# Substitutions in a nanobody against a gammaproteobacterial ankyrin repeat protein

The target is an ankyrin repeat domain-containing protein from Gammaproteobacteria: MFFSDFNSTWLLLNKGADINAVNNNNMNALYTADTSKARMLIKSGININNKSKLGHTALYYAHLLNDRNMMSVLMDAGIEISHKEQKRYKRYAA

The starting binder is a nanobody (VHH), numbered sequentially along its chain: QVQLQESGGGLVQAGGSLRLSCAASGSFFSIYPYGWYRQAPGKQREFVAISIGDIIKYAGSVKGRFTISRDNAKNTVYLQMNSLEPEDTAVYYCNVDIDFDPYWGQGTQVTVSA

Modelled complex:
């Protein structure tokens, strides 16, 4: 691959491309956004409950990255929280 | 179920390089979150690097010096460690999380001498 800038593809989606476009793992732009970009995408109507090929929303990946701010943004926006996730994330339900 | 086996550790002088390998047996998908963690004696295990499909993140202390990569055909995850410092001395663990079920390797020792 001559290009190593994967984020350039996600940035182009923010410029009026299909907001719900997904990569080969069925992940939309919400999965790689920082918190300010995530708020913008949510306000613009991105599918917050999009599930990757493994059946996980962006909340699972924010948890794995230990990104408490992103988890808070997603939860405040009403992202689906599975029973497993509720057991693991109760500390963030503020 | 997955089993992980790290290799490539050893003794190296400060400024040197090592490449760690993590061979996965059982299920391997590129979207699984594969990571590297390390633990020095008497300290808590700390995050080093993670790869989740195309998403890559590093701990601040290793950013610019370490590179995580993988070879999906060989079911192997790598950690290239450059510009090693004595503070990088630790047992390095490979990890994968499968639906909130973490799997760990046995670890490989990295020792960086001054």
């Amino acid at each position: 691959m001559f290009f190593s800038d994967f984020n350039s593809t996600w940035l182009l989606l923010n410029k009026g491309a299909d907001i719900n476009a997904v990569n080969n793992n069925n992940m939309n732009a919400l999965y790689t956004a920082d918190t300010s970009k995530a708020r913008m995408l949510i306000k613009s109507g991105i599918n917050i409950n999009n599930k990757s090929k493994l059946g996980h929303t962006a909340l699972y990946y924010a948890h794995l990255l230990n990104d408490r701010n992103m988890m808070s943004v997603l939860m405040d926006a009403g992202i689906e929280i599975s029973h497993k996730e509720q057991k693991r994330y109760k500390r963030y339900a503020a | 179920q997955v089993q992980l086996q790290e290799s490539g550790g050893g003794l190296v002088q400060a400024g040197g390089s090592l490449r760690l390998s993590c061979a996965a047996s059982g299920s391997f998908f590129s979207i699984y979150p594969y990571g590297w963690y390390r633990q020095a004696p008497g300290k808590q295990r700390e995050f080093v690097a993670i790869s989740i499909g195309d998403i890559i993140k590093y701990a601040g202390s290793v950013k610019g010096r370490f590179t995580i990569s993988r070879d999906n055909a060989k079911n192997t995850v790598y950690l290239q460690m450059n510009s090693l410092e004595p503070e990088d001395t630790a047992v390095y663990y490979c990890n994968v999380d499968i639906d909130f079920d973490p799997y760990w390797g046995q670890g490989t020792q990295v020792t960086v001498s001054a």

All structures and binding effects described here are computational predictions, and none comes from experimental measurement.

## 1. Candidate K57->R

The K57->R variant is predicted to keep about the affinity of the starting design. In the binder's CDR2, K57 lies against target L65 and hydrogen bonds to its backbone. Arginine preserves the packing and the positive charge but loses the hydrogen bond, which suggests that this bond contributes little. The starting design is retained.

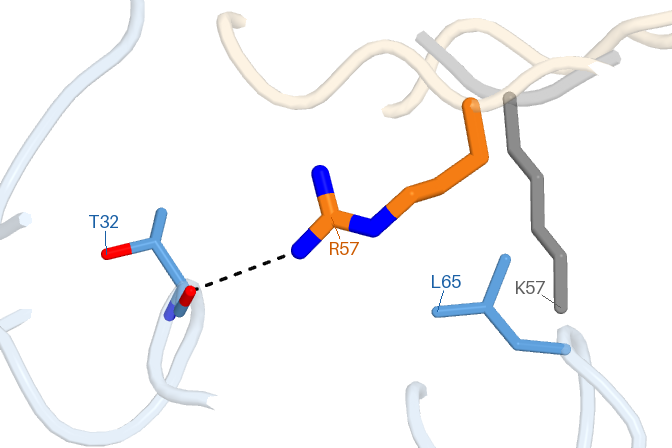
Binder substitution K57->R near target T32 and L65, with the old side chain in gray, the new one in orange and target residues in blue. These views use one predicted model apiece and draw its polar contacts as dashes; some don't hold up in repeat predictions, and the text doesn't count them.

## 2. Candidate F29->L, I50->K, D99->Q

Combining F29->L, I50->K and D99->Q gives a far looser predicted binder than the starting design. Beforehand, D99 in CDR3 rests against target H56, makes a backbone hydrogen bond to Y60 and forms a salt bridge with K84. Binder I50 in CDR2 grazes target L64 and L65, while F29 in CDR1 makes no consistent contact.

The variant cannot be placed reliably on the target. Removing the acid opposite K84 and putting a charge beside the target's leucines are both plausible causes, but their effects cannot be separated. None of the substitutions is kept.

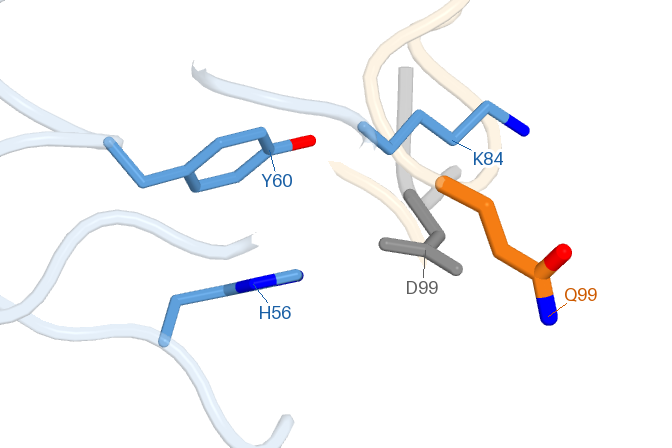
Binder substitution D99->Q with target H56, Y60 and K84.

## 3. Candidate I55->R

With I55->R, the binder is expected to grip the target less well than the starting design does. I55 in CDR2 packs against target Y31 and T32, both in a helix. A long, charged side chain may replace that packing poorly in this version of the loop, although the modelled complex is too uncertain to show it. Isoleucine stays.

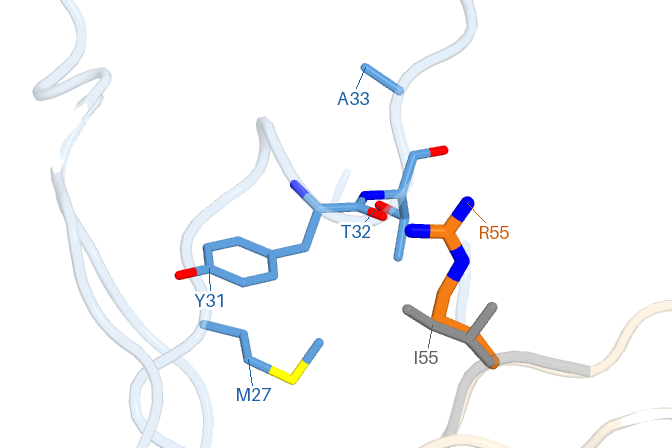
The I55->R variant laid onto the earlier design's pose, beside target M27, Y31, T32 and A33.

## 4. Candidate I55->V, K57->R, F100->L

The mutant carrying I55->V, K57->R and F100->L should, by prediction, bind the target more avidly than the starting design. In CDR2, the shorter V55 keeps target T32 but gives up Y31, and R57 again touches L65 without the hydrogen bond.

In CDR3, F100 sits among target Y60, K84, E85, R88 and Y89, where aromatic rings and the aliphatic stems of charged side chains can offer nonpolar surface. L100 keeps this site, apart from Y89, along with the backbone hydrogen bond to R88. The neighboring binder residue D101 gains a salt bridge with target K84. This comparison alone cannot assign the gain to any one substitution, and all three are carried forward.

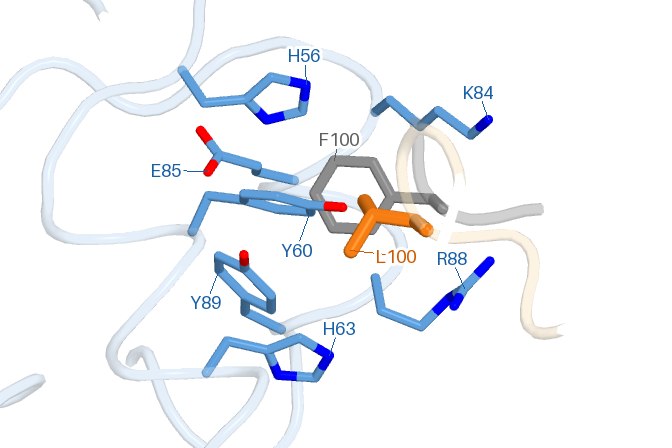
Binder substitution F100->L among target Y60, K84, E85, R88 and Y89.

## 5. Candidate L100->F

With L100->F in place, the target is predicted to be engaged less well than by the best design so far. The restored phenylalanine keeps leucine's contacts and also reaches target H63, but the salt bridge between binder D101 and target K84 disappears. This reversion isolates position 100 and supports a role for leucine in the previous gain. The rigid ring may shift CDR3 enough to break the neighboring ion pair. L100 is retained.

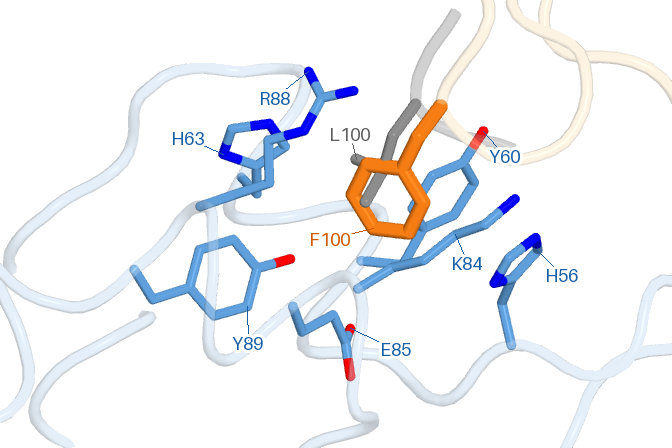
Binder substitution L100->F among target Y60, H63, K84, E85 and R88.

## 6. Candidate P33->G

The P33->G variant is predicted to gain affinity over the best design so far. P33 in CDR1 packs against target L64, which glycine only brushes, and binder R57 also loses its contact with target L65. The contacts therefore do not explain the gain. One possibility is that replacing a constrained proline with a flexible glycine lets the loop settle with less strain. G33 is carried forward.

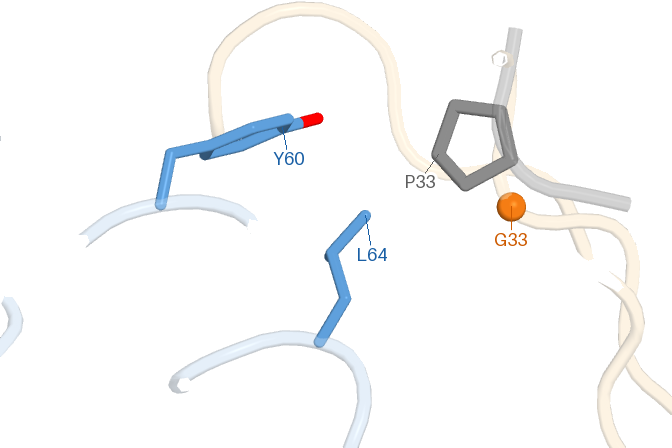
Binder substitution P33->G beside target Y60 and L64.

## 7. Candidate G53->P

G53->P gives a binder computed to be about as tight as the best design so far. G53 in CDR2 has no persistent partner, whereas proline reaches target M27. Elsewhere, binder I31 meets target K53, binder V55 meets T32, and binder D54 hydrogen bonds to N23. These added contacts bring no clear benefit, perhaps because the backbone restriction offsets them. Glycine remains in place.

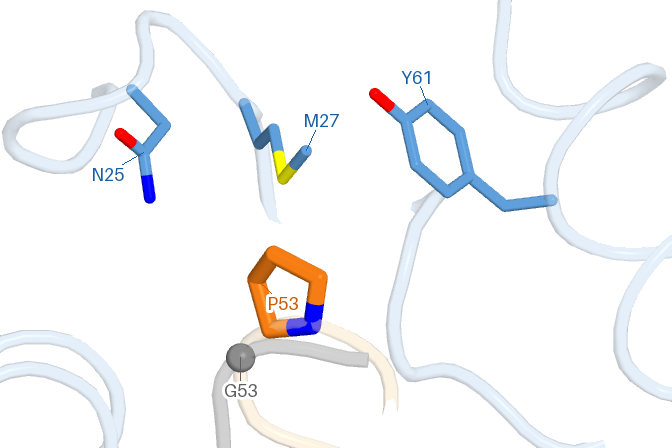
Substitution G53->P near target N25, M27 and Y61, with the old binder laid onto the new pose.

## 8. Candidate G33->P, I52->V, L100->Y

With G33->P, I52->V and L100->Y, the binder's modelled grip is weaker than that of the best design so far. P33 restores packing against target L64. In CDR2, I52 spans target Y61, L64 and L65, and the shorter valine loses L65. Binder Y100 adds target H63 and a hydrogen bond to E85, with a backbone hydrogen bond to R88, but leaves K84. Binder F29 also loses contact with target L54.

The decline agrees with the earlier preferences for glycine over proline at 33 and leucine over an aromatic ring at 100, although no substitution is isolated here. The set is discarded.

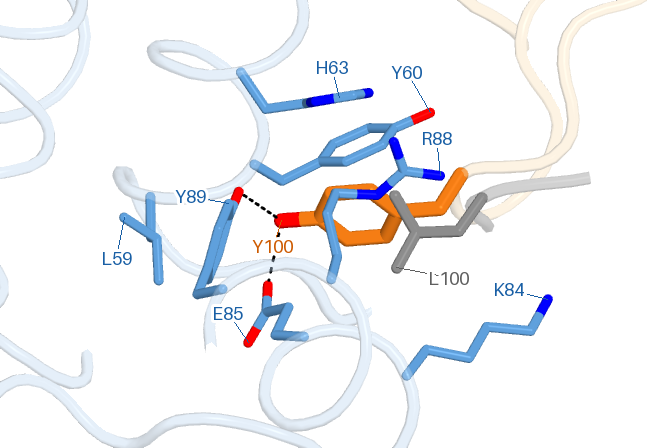
Binder substitution L100->Y among target Y60, H63, K84, E85 and R88.

## 9. Candidate I52->V, G53->P, V55->R

The mutant combining I52->V, G53->P and V55->R is expected to bind more avidly than the best design so far. V52 retains the hydrophobic patch of target Y61, L64 and L65, and P53 adds packing against M27 and Y61. R55 touches both T32 and L65, where valine reached only L65. Binder I31 gains a backbone hydrogen bond to target Y61, and binder D54 and R57 meet T32 and L65 respectively, while binder F29 leaves target L54.

Alone, proline at 53 was neutral and arginine at 55 was unfavorable in an earlier background. The CDR2 residues thus appear to depend on their surroundings, perhaps because proline sets a loop shape that accommodates arginine. All three are carried forward.

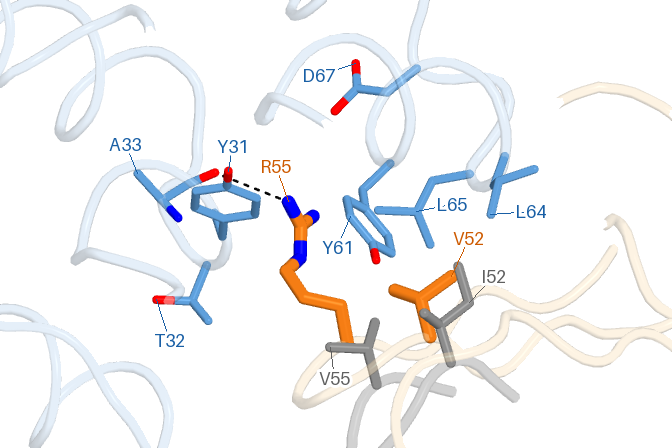
Binder substitutions I52->V and V55->R with target T32, Y61, L64, L65 and D67.

## 10. Candidate G33->L, D97->Y, L100->W

With G33->L, D97->Y and L100->W in place, predicted engagement of the target is far poorer than for the best design so far. In CDR3, D97 hydrogen bonds to target Y60 through both side chain and backbone and packs against Y60 and L64. Binder G33 also lies by L64, and L100 occupies the site between target Y60 and R88. Every substitution adds bulk in this region, so crowding is a reasonable inference, but there is no dependable pose to confirm it. None is adopted.

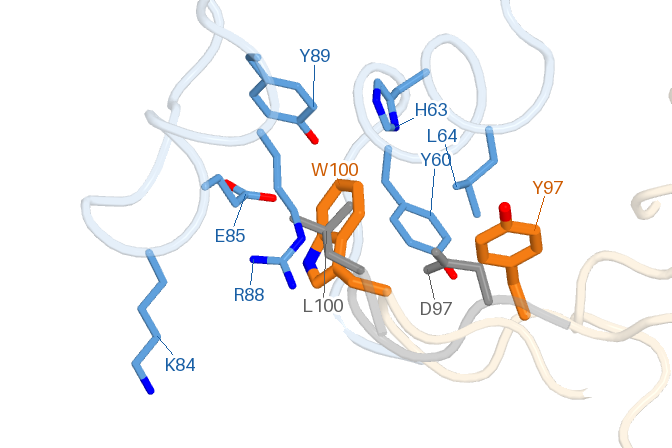
Binder substitutions L100->W and D97->Y with target Y60, L64, K84, R88 and Y89.

## 11. Candidate Y32->K

The Y32->K variant is predicted to lose a great deal of affinity relative to the best design so far. Both side chains at this CDR1 position contact target L54, and the differences appear elsewhere. Binder I31 loses target M27 and its backbone hydrogen bond to Y61, and binder D54 leaves target T32. New hydrogen bonds from binder D54 to target N23 and from binder R57 to the backbone of target N66 evidently do not compensate. The pattern suggests that CDR1 and CDR2 become less well seated. Y32 is retained.

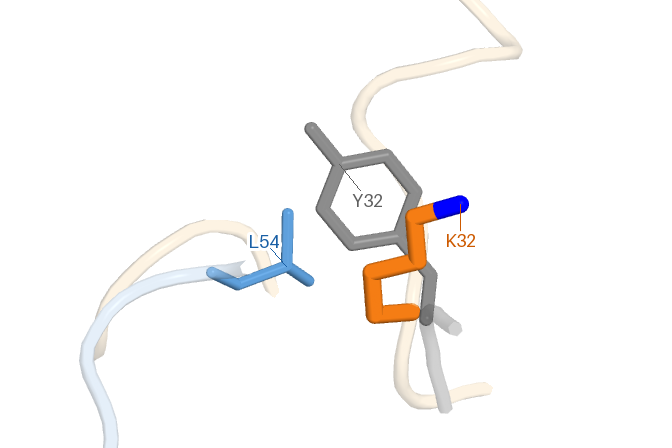
Binder substitution Y32->K beside target L54.

## 12. Candidate R55->E

R55->E yields a looser predicted binder than the best design so far. Glutamate keeps the contact with target L65 but loses T32. It also brings a negative charge near target D67, which may be repulsive. Binder R57 forms a new salt bridge with D67, apparently without making up the loss. R55 stays.

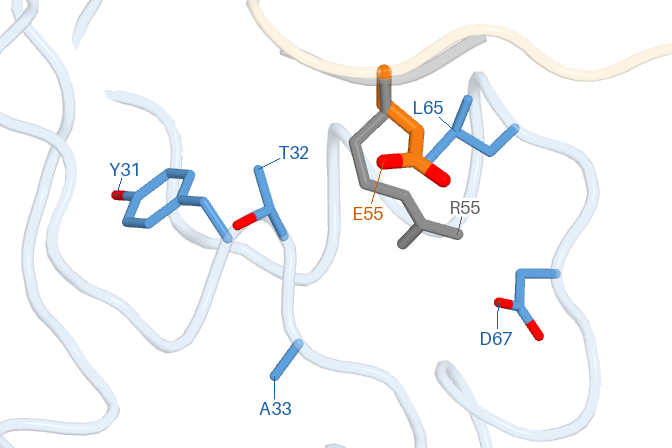
Binder substitution R55->E with target T32, L65 and D67.

## 13. Candidate V52->T, D97->L, D99->K

With V52->T, D97->L and D99->K, the binder is predicted to grip far less well than the best design so far. No reliable complex emerges, so interpretation rests on the earlier contacts. Threonine brings a hydroxyl to the patch of target Y61, L64 and L65, and leucine cannot reproduce the side-chain hydrogen bond from binder D97 to target Y60. Lysine reverses the charge of binder D99, which pairs with target K84 and hydrogen bonds to H56. Any of these could contribute, and all are dropped.

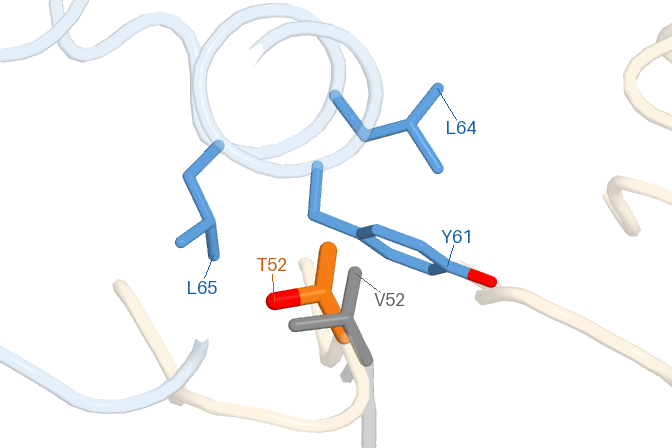
Substitution V52->T near target Y61, L64 and L65, with the variant laid onto the earlier design's pose.

## 14. Candidate G33->S, R55->N, D97->E

The mutant with G33->S, R55->N and D97->E is expected to bind far less avidly than the best design so far. S33 only skims target Y61 and L64, and N55 keeps L65 but loses T32. The longer E97 gains a hydrogen bond to target H63 and a salt bridge with R88, but of its contacts with Y60 only the backbone hydrogen bond survives.

Binder I31 loses its backbone hydrogen bond to target Y61, and V52 its packing there, while binder D54 trades T32 for a hydrogen bond to N23. The new polar contacts seem a poor exchange for those with the target's tyrosines, although no single substitution can be blamed. None is kept.

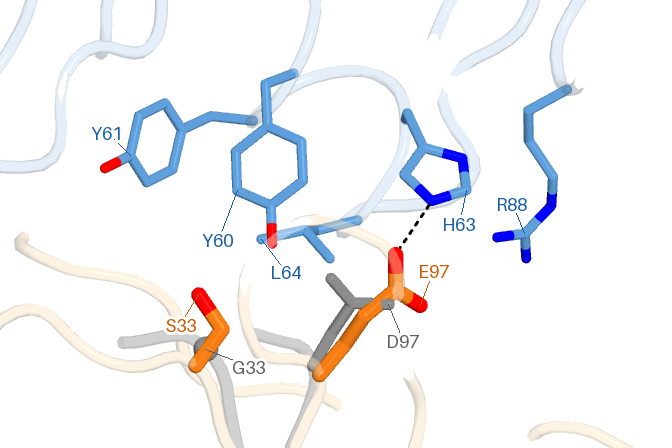
Binder substitutions D97->E and G33->S with target Y60, Y61, H63, L64 and R88.

## 15. Candidate I98->V

With I98->V in place, the target is predicted to be engaged about as well as by the best design so far. Either residue at this CDR3 position makes only glancing contact with target Y60, so the extra carbon of isoleucine probably matters little. I98 is retained.

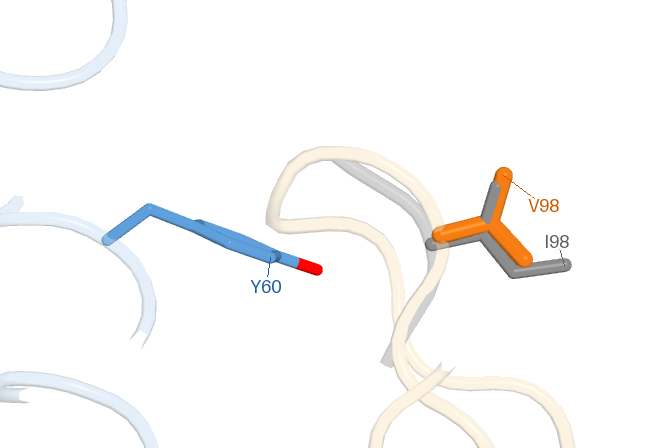
Binder substitution I98->V beside target Y60.

## 16. Candidate Y32->R

The Y32->R variant is predicted to gain affinity over the best design so far. Arginine lies against target L54 as tyrosine does, and the only other change is the loss of the backbone hydrogen bond from binder D99 to target Y60. These contacts do not account for the gain, and neither does charge alone, since lysine fared far worse. The flat guanidinium group may stand in for the aromatic ring in a way that lysine cannot. R32 is adopted.

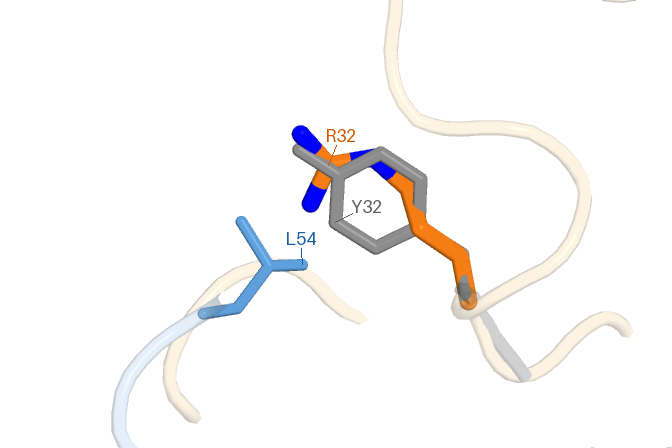
Binder substitution Y32->R beside target L54.

## The final design and the target's preferences

Candidate 16 is the best design overall and is predicted to bind far better than the start. It carries Y32->R, P33->G, I52->V, G53->P, I55->R, K57->R and F100->L.

Final sequence: QVQLQESGGGLVQAGGSLRLSCAASGSFFSIRGYGWYRQAPGKQREFVAISVPDRIRYAGSVKGRFTISRDNAKNTVYLQMNSLEPEDTAVYYCNVDIDLDPYWGQGTQVTVSA

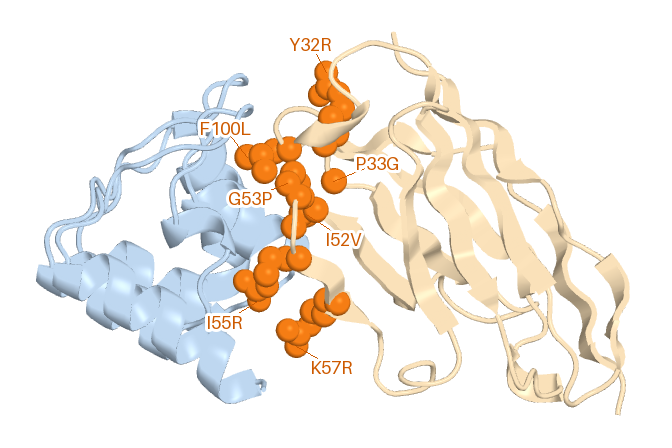
The whole final complex, with the target in pale blue, the binder in pale orange and side chains that differ from the start as orange spheres.

The predictions favor compact nonpolar CDR2 residues, with binder I50, V52 and P53 together covering target M27, Y61, L64 and L65. In this loop, arginine is preferred to glutamate at 55. In the final model, R55 packs against target T32 and L65, hydrogen bonds to the A33 backbone and forms a salt bridge with D67, although it was unfavorable in the starting background. In CDR1, I31 contacts target N25, M27, K53, L54 and Y61, and the favored neighbors are arginine at 32, against L54, and glycine at 33.

In CDR3, the predictions favor short acidic side chains around an aliphatic anchor. Binder D97 hydrogen bonds to target Y60, D99 engages H56 and K84, and D101 pairs with K84, while L100 fills the site lined by Y60, K84, E85, R88 and Y89. Binder positions 57 and 98 tolerate the conservative substitutions tried.

The clearest choices to avoid are lysine at 32, glutamate at 55 and phenylalanine at 100. Other aromatic residues at 100, lysine at 50 and replacements of D97 or D99 also appear only in poorer candidates, though always alongside other substitutions. Additional contacts alone do not reliably improve predicted binding to this target.